# Side-chain swaps in a nanobody designed against a putative quinol monooxygenase

The target is a putative quinol monooxygenase from Methylococcaceae.

Target sequence: MIELHLLIHLPRRQKRTVLAAFQSLAKWARAEHGCISVELFVAASDPGCLCYVETWKSEAELRQMIRSRHFSQLIALMECASKAPACEFRIIEQTYGLELAAQVRAHRAAEQRLAPGRRPSVGMIFSDNDFNYTNEENKP

Starting nanobody, numbered sequentially along the chain: EVQLVESGGGLVQAGGSLRLSCAASGSVSFVNPMGWYRQAPGKQRVVVASIIGKSFTEYSNSVKGRFTISRDNAKNTVYLQMNSLKPEDTAVYYCWLQDLDRNDYWGQGTQVTVSS

In silico complex, binder last:
């Protein structure tokens, strides 16, 4: 999966028009083949700051979107920004749900039971590997 | 709702120049794609040039280097500067705009005739 991640500060004069344009582009992108999702967020601490996220199934479909009129319209919106926008393409190799947290918490509980009067090793995460802090540098 | 009004067509000798204008009124902004299509007698309407924002222009291969599209966002007006005109440029030229819902709007057309 690949995300287009756009952080933009909306201009005061054009805020309503620019926001409406992002909402429309999101609607159309969601209908495109290979688009997994499009999400639009407003920063809680700065309502002029918008985060626009498109998630695409593959690099090929992302490259097709980048060549399209849709991406030209996104760039035109970026040119309206009151500050230089941040635009990133993020490759998502793996996503874990709450099962990761549950696994980590069970490992911590197991270490606590194993170590009455002993400290857990930093290397014990999922499969054993020495850790953590410890930094033992060694000192040979 | 959008209304498009073209002007600037006419008769010109080959090698000459014309400038077309299209004034857009209604709910229009610079993020709306605008452009020019043309239709020669007996042929389909085809794209000539388009613009998104100030800088994202596209041209058909037959007009590259001869035609220039530009946009005055303060007036919601798009222009087509046509230089080095050829008889094959003879057509009705239509202004085009696409709204945010992807509905297309067209002007009534302006005739361009290039005599040899």
């Amino acid at each position: 999966m690949i995300e287009l991640h756009l952080l933009i500060h909306l201009p005061r004069r054009q805020k309503r028009t620019v926001l409406a344009a992002f909402q429309s582009l999101a609607k159309w992108a969601r209908a495109e083949h290979g688009c997994i999702s499009v999400e639009l967020f407003v920063a809680a601490s700065d309502p002029g700051c918008l985060c626009y996220v498109e998630t695409w199934k593959s690099e090929a479909e992302l490259r097709q979107m980048i060549r399209s009129r849709h991406f030209s319209q996104l760039i035109a919106l970026m040119e309206c920004a009151s500050k230089a926008p941040a635009c990133e393409f993020r490759i998502i190799e793996q996503t874990y749900g709450l099962e990761l947290a549950a696994q980590v918490r069970a490992h911590r509980a197991a270490e606590q039971r194993l170590a009455p009067g002993r400290r857990p090793s930093v290397g014990m995460i999922f499969s054993d590997n020495d850790f953590n802090y410890t930094n033992e540098e060694n000192k040979p | 709702e959008v209304q498009l009004v073209e002007s600037g067509g006419g008769l010109v000798q080959a090698g000459g120049s014309l400038r077309l204008s299209c004034a857009a009124s209604g709910s229009v902004s610079f993020v709306n794609p605008m452009g020019w299509y043309r239709q020669a007698p007996g042929k389909q309407r085809v794209v000539v040039a388009s613009i998104i924002g100030k800088s994202f222009t596209e041209y058909s291969n037959s007009v590259k280097g001869r035609f220039t599209i530009s946009r005055d966002n303060a007036k919601n007006t798009v222009y087509l500067q046509m230089n080095s005109l050829k008889p094959e440029d003879t057509a009705v030229y239509y202004c085009w705009l696409q709204d945010l819902d992807r509905n297309d709007y067209w002007g009534q057309g302006t005739q361009v005739t290039v005599s040899s």

Every structure and binding outcome here comes from prediction, and none has been measured.

## CDR2 and the charged residues of CDR3

For I52T + G53R in the binder's CDR2, predicted binding is far lower than for the starting design. I52 originally rests against the target's R69, S72 and Q73, while G53 only grazes target A76. With both swaps, the nanobody can no longer be placed reliably on the target. Threonine offers less hydrophobic surface than isoleucine, and arginine needs much more room than glycine, so either could be responsible. The starting design remains the current lead.

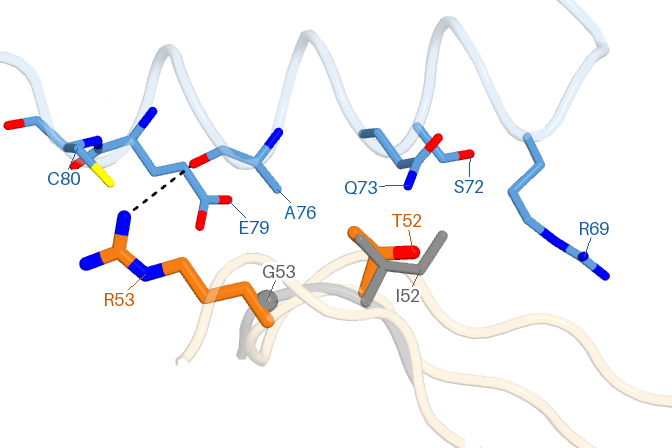
I52T + G53R near target R69, S72, Q73 and A76, with old side chains in gray, new ones in orange and target residues in blue. These views use one predicted model apiece and draw its polar contacts as dashes; the text follows the consensus of the predictions, so the two can differ.

R102I, in CDR3, is a probable impairment, and a large one. In the current lead, the binder's R102 lies against target W28 and forms a salt bridge with target E32. The variant has no dependable bound structure. Isoleucine is hydrophobic, but it is also short, branched and neutral, which suggests that a greasy side chain alone is not enough beside this tryptophan.

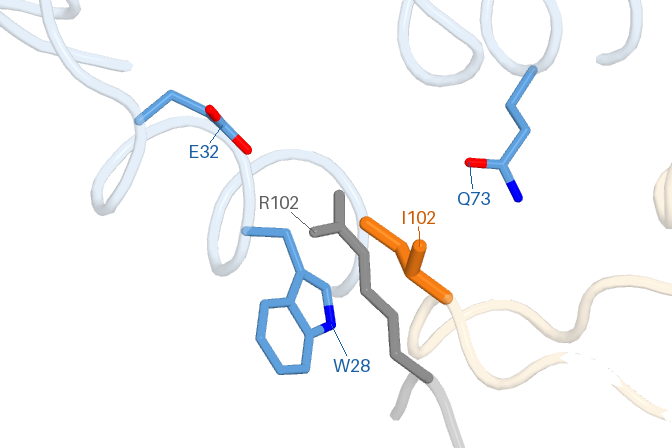
R102I with target W28, E32 and Q73.

Under F56T + R102F, interaction with the target is predicted to be strongly disfavoured. The first swap removes a CDR2 ring that covers target S72 and I75, and the second replaces the arginine beside target W28 and E32. Phenylalanine can in principle stack on tryptophan, but no convincing complex emerges, and the cost cannot be divided between the two swaps.

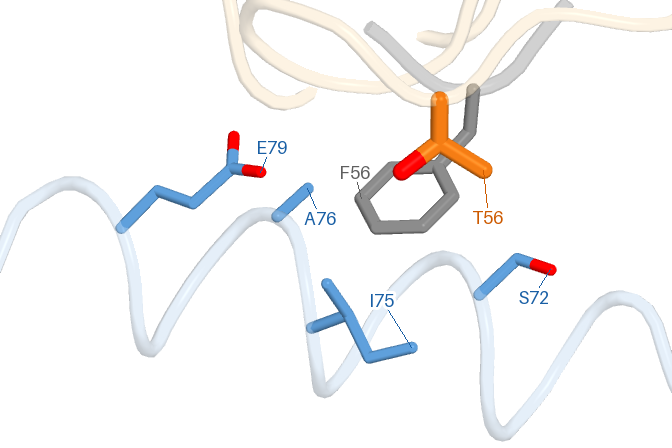
F56T with target S72, I75, A76 and E79.

R102T is expected to weaken the complex greatly, and it leaves the binder's position uncertain. Threonine can form hydrogen bonds, but it has no charge to offer target E32 and is probably too short to lie along target W28 as arginine does.

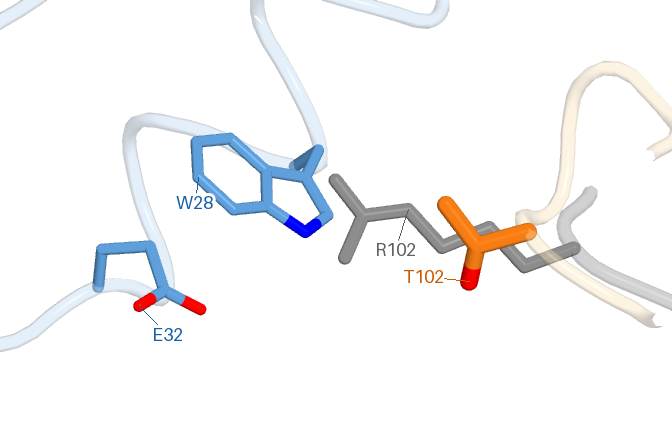
R102T beside target W28 and E32.

For D101L + R102Q, modelled binding is much lower. The current lead has two adjacent salt bridges, from binder D101 to target K27 and from binder R102 to target E32. The variant neutralises both binder residues and finds no clear way to dock. Lost charge pairing is a plausible contributor, though both side chains change shape as well.

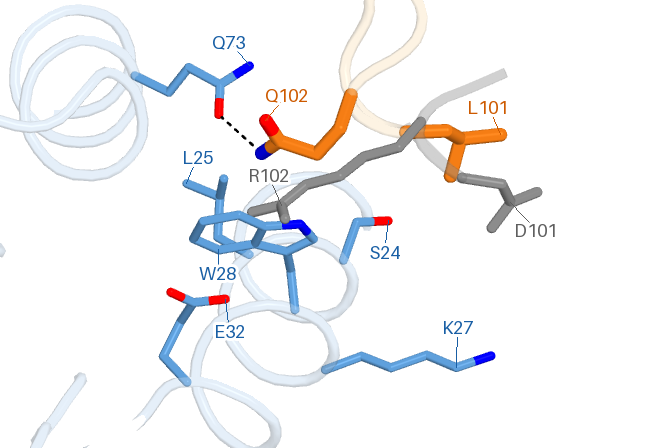
D101L + R102Q with target S24, K27, W28 and E32.

## Where the three loops meet the target's helices

V31L + I52L registers as a probable impairment, again a severe one. In CDR1, V31 touches target L77 and hydrogen-bonds through its backbone to target Q73, a residue that the binder's I52 also contacts. Both swaps preserve hydrophobic character, yet the variant has no trustworthy placement. Leucine branches farther from the backbone than valine or isoleucine, so shape may matter at one or both sites.

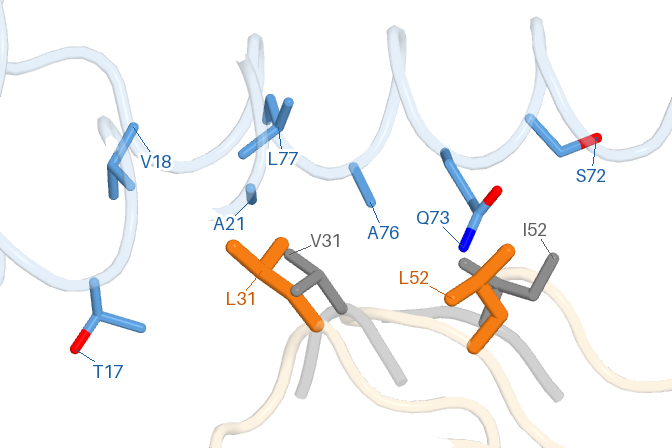
V31L + I52L with target A21, S72, Q73 and L77.

With S55V + L100K, the computed interaction is heavily disfavoured. The binder's S55 hydrogen-bonds to target E79, and its L100 sits against target A21 and S24 while making backbone hydrogen bonds to S24 and W28. Valine has no hydroxyl, and lysine brings a charge to a spot that held a nonpolar side chain. Either might explain why no reliable complex forms in the model.

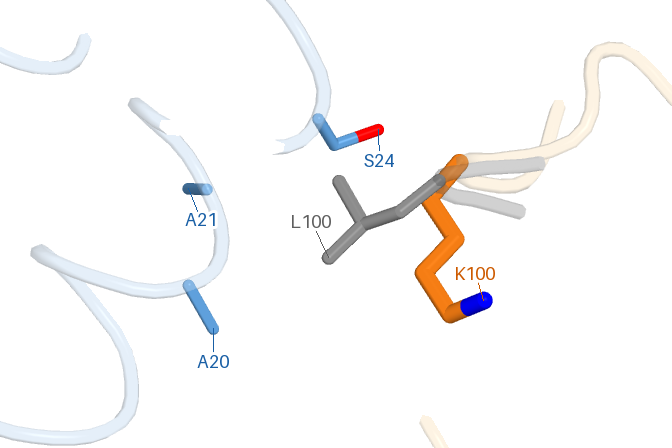
L100K beside target A20, A21 and S24.

S29N is expected to strengthen the complex. The serine in CDR1 hardly reaches target T17, whereas the longer asparagine hydrogen-bonds to that residue's backbone. Its neighbours gain contacts too: binder F30 now meets target T17 and V18, and binder V31 meets target A21. The new bond plausibly settles the loop against this helix. S29N is carried forward as the current lead.

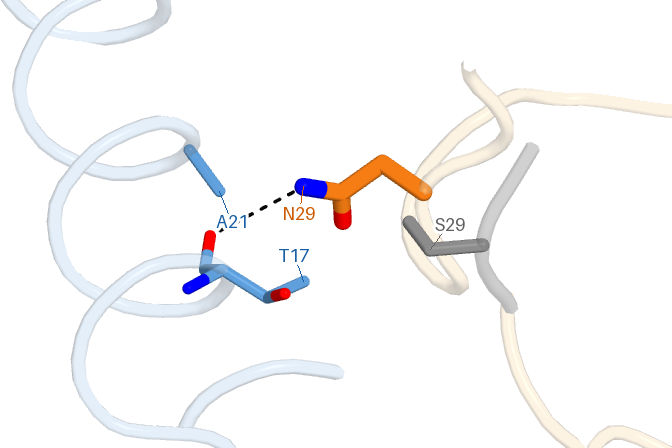
S29N with target T17 and A21.

For F30W + I52P, predicted binding is lower than for the new lead. The larger ring at binder position 30 keeps target V18 and C80 and reaches Q14, but gives up T17 and L77. Proline at 52 retains only target S72, losing R69 and Q73. The whole binder shifts, gaining backbone hydrogen bonds to target E79 while losing the bonds from its N29 to target T17 and from its V31 to target Q73. The new contacts apparently do not make up for the loosened CDR1.

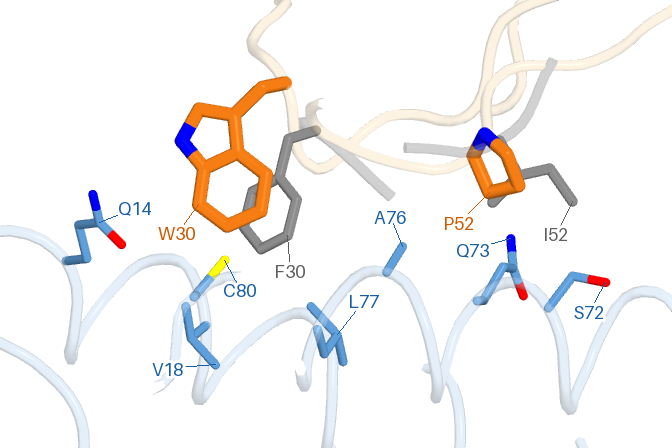
F30W + I52P with target Q14, V18, S72 and C80.

## CDR3 and the patch around target W28

E58Y + L100N is a probable impairment of large size. The binder's E58, in CDR2, only brushes target R69, whereas its L100 nestles against target A20, A21 and S24. The variant cannot be positioned with any certainty. A polar asparagine seems a poor match for two alanines, but the bulky new tyrosine may also contribute.

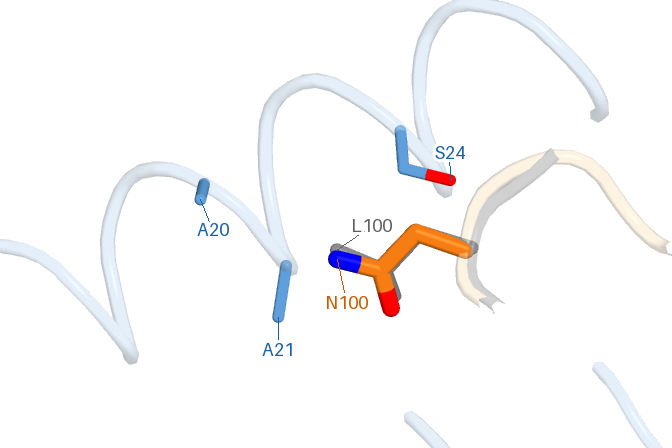
L100N near target A20, A21 and S24, with the variant laid onto the earlier design's pose.

Under D101I + R102F, interaction is predicted to be sharply disfavoured. In the current lead, binder D101 only skims target K27 and W28, and binder R102 rests on W28, with neither making its original salt bridge. Even so, replacing them with hydrophobic residues leaves no credible bound arrangement. This stretch of CDR3 seems to supply something beyond those two ion pairs.

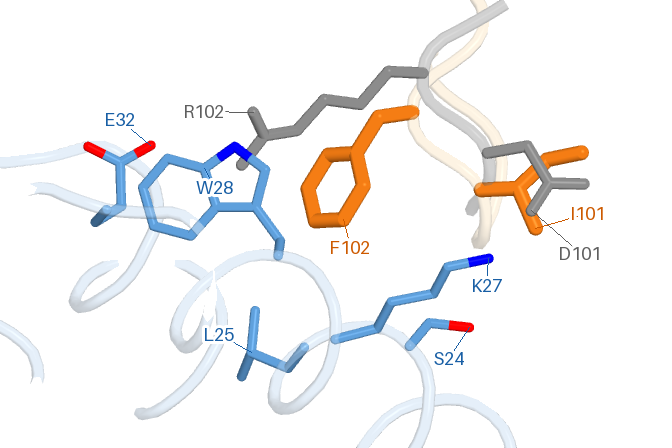
D101I + R102F with target K27, W28 and E32.

On its own, R102Q is expected to weaken the complex severely. Glutamine still lies against target W28, so the local contact does not explain the drop. Farther away, binder P33 and W96 gain contacts with target Q73 and R69, while binder F30 and V31 lose their hold on target T17, V18 and A21. Arginine's charge or reach may help seat the whole binder.

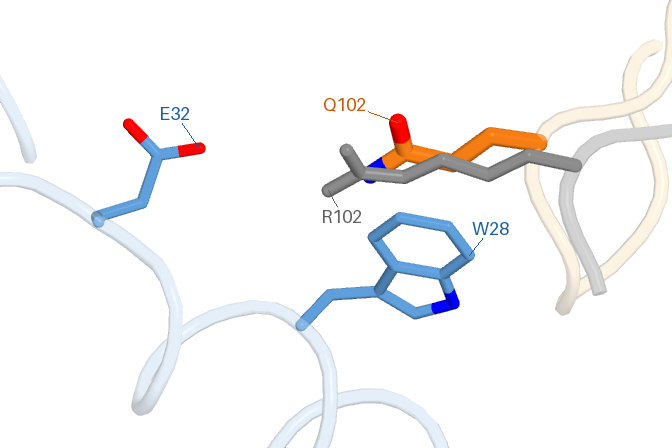
R102Q beside target W28 and E32.

## The surfaces around target T17 and E79

For N29Q + S50W, computed binding is lower. Glutamine is one carbon longer than asparagine, and although it touches target T17, it loses the hydrogen bond to that backbone. In CDR2, tryptophan leans on target R69, which the serine scarcely reached, but binder F30 loses target T17, V18 and L77. The added CDR2 contact appears not to offset the CDR1 losses, though neither swap is tested alone.

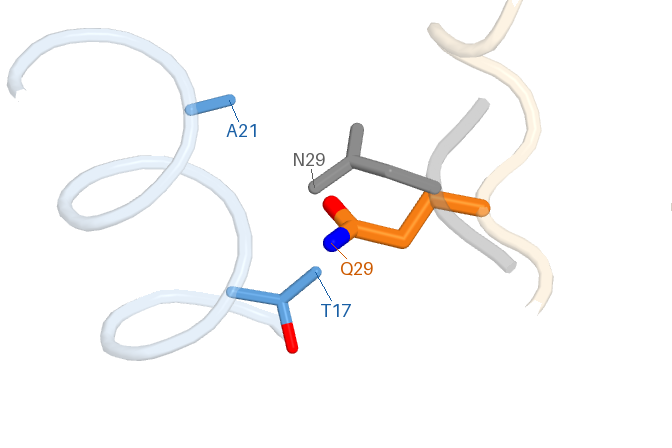
N29Q with target T17 and A21.

V31K + I52M amounts to a probable major impairment. The binder's V31 fits against target A21, Q73 and L77, a largely nonpolar setting where lysine's charge would likely be costly. Methionine puts a more flexible chain where I52 meets target R69, S72 and Q73. The variant's placement is too uncertain to show which matters more.

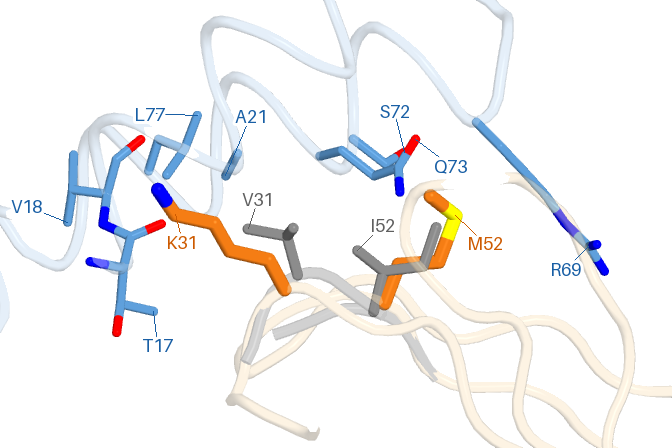
V31K + I52M near target A21, R69, Q73 and L77, with the variant superimposed on the earlier design's pose.

Under F30Q, the predicted interaction is essentially unaffected. Phenylalanine contacts target T17, V18, L77 and C80, while glutamine instead hydrogen-bonds to target E79 and the backbone of A76. Elsewhere, the bond from binder N29 to target T17 disappears, as do two contacts at target A20 and A21. The polar gains seem roughly to balance the losses, and the current lead keeps F30.

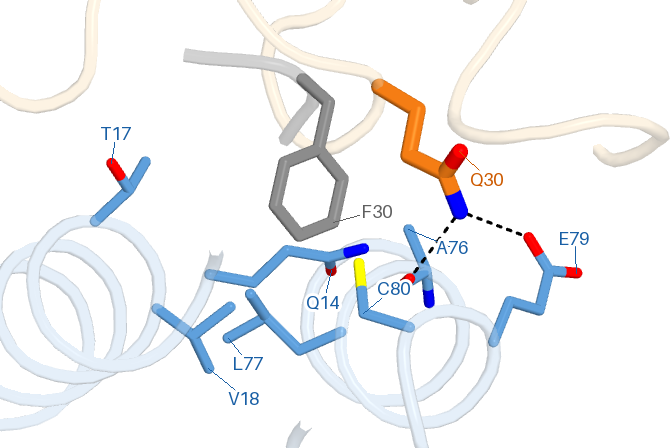
F30Q with target T17, V18, A76, L77, E79 and C80.

G53E + L100V is expected to weaken the complex drastically, with no well-defined docking position. Glutamate adds bulk and charge where the binder's glycine just meets target A76. Valine stays hydrophobic but may be too short to cover target A20, A21 and S24 as leucine does. Either swap could account for the result.

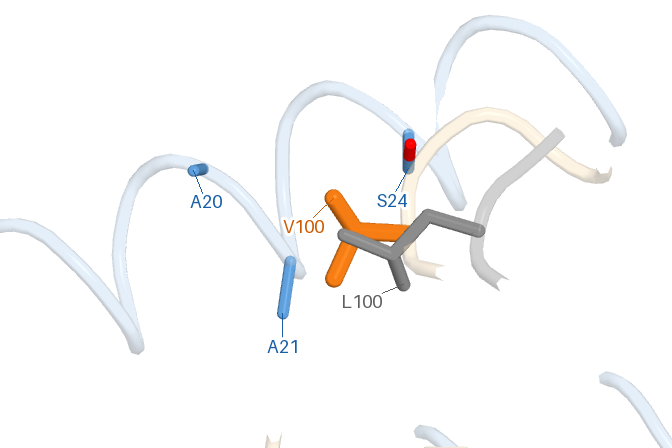
L100V near target A20, A21 and S24, with the variant overlaid on the earlier design's pose.

For S55R + F56R, predicted binding is higher. The contacts offer little explanation: binder R55 only grazes target E79, as the serine does in the current lead, and binder R56 keeps target I75 while losing S72. Added positive charge near the acidic E79 may help, although no salt bridge appears there in this model. Both CDR2 swaps join S29N in the current lead.

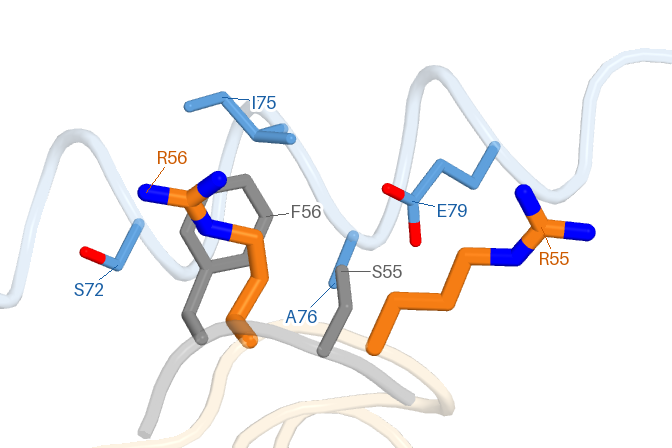
S55R + F56R with target S72, I75, A76 and E79.

F30L + V31I is a probable improvement. In the current lead, binder F30 rests on target A76, L77 and C80, and the smaller leucine keeps A76 and C80. Isoleucine at 31 preserves valine's contacts with target A21 and L77 and its backbone hydrogen bond to Q73, and adds packing against target L25 and Q73. Binder R56 also gains a salt bridge with target E79. The extra carbon at 31 plausibly fills space between the target's helices, but the credit belongs to the pair, and both are kept.

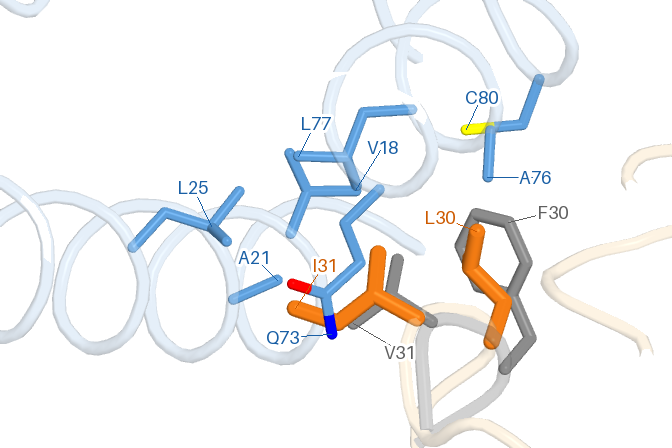
F30L + V31I with target A21, L25, Q73, A76, L77 and C80.

## The whole interface

The best design overall carries S29N + F30L + V31I + S55R + F56R. It is predicted to bind far better than the starting nanobody, and its interface is modelled with confidence.

Final sequence: EVQLVESGGGLVQAGGSLRLSCAASGSVNLINPMGWYRQAPGKQRVVVASIIGKRRTEYSNSVKGRFTISRDNAKNTVYLQMNSLKPEDTAVYYCWLQDLDRNDYWGQGTQVTVSS

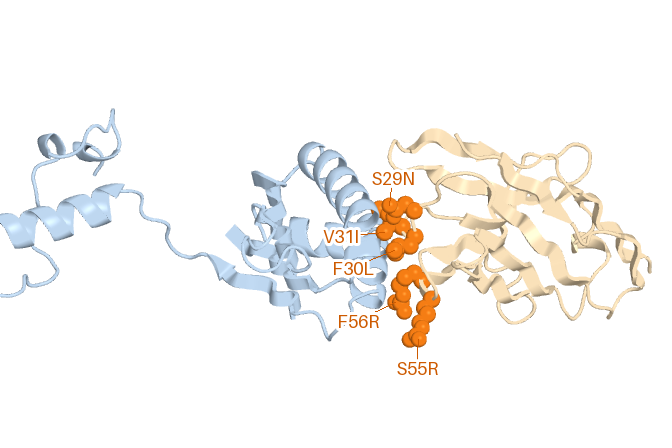
The final complex, with the target in pale blue, the binder in pale orange and the side chains that differ from the start as orange spheres.

The predictions favour a binder that engages this helical surface with all three loops. In CDR1, that means asparagine at 29 to hydrogen-bond to the backbone of target T17, and a branched hydrophobic residue at 31. Isoleucine there reaches target A21, L25 and L77 while its backbone bonds to Q73. Position 30 looks more forgiving: glutamine roughly matches phenylalanine, and the best design uses leucine against target A76 and C80.

In CDR2, the favoured design keeps I52 against target R69 and Q73, with glycine next door at 53. It places arginines at 55 and 56, the second of which lies on target I75 and pairs with E79. In CDR3, it keeps L100 against target A20 and S24, with backbone bonds to S24 and W28. Binder D101 pairs with target K27, and binder R102 rests on target W28.

The clearest thing to avoid is replacing the binder's R102, since isoleucine, threonine and glutamine each cause a large predicted loss on their own. Every variant that alters binder I52, G53, L100 or D101 also fares worse, though always with a second swap present, so the case for each is less direct. On balance, the predictions favour preserving those residues while refining the fit of CDR1 and offering positive charge near target E79.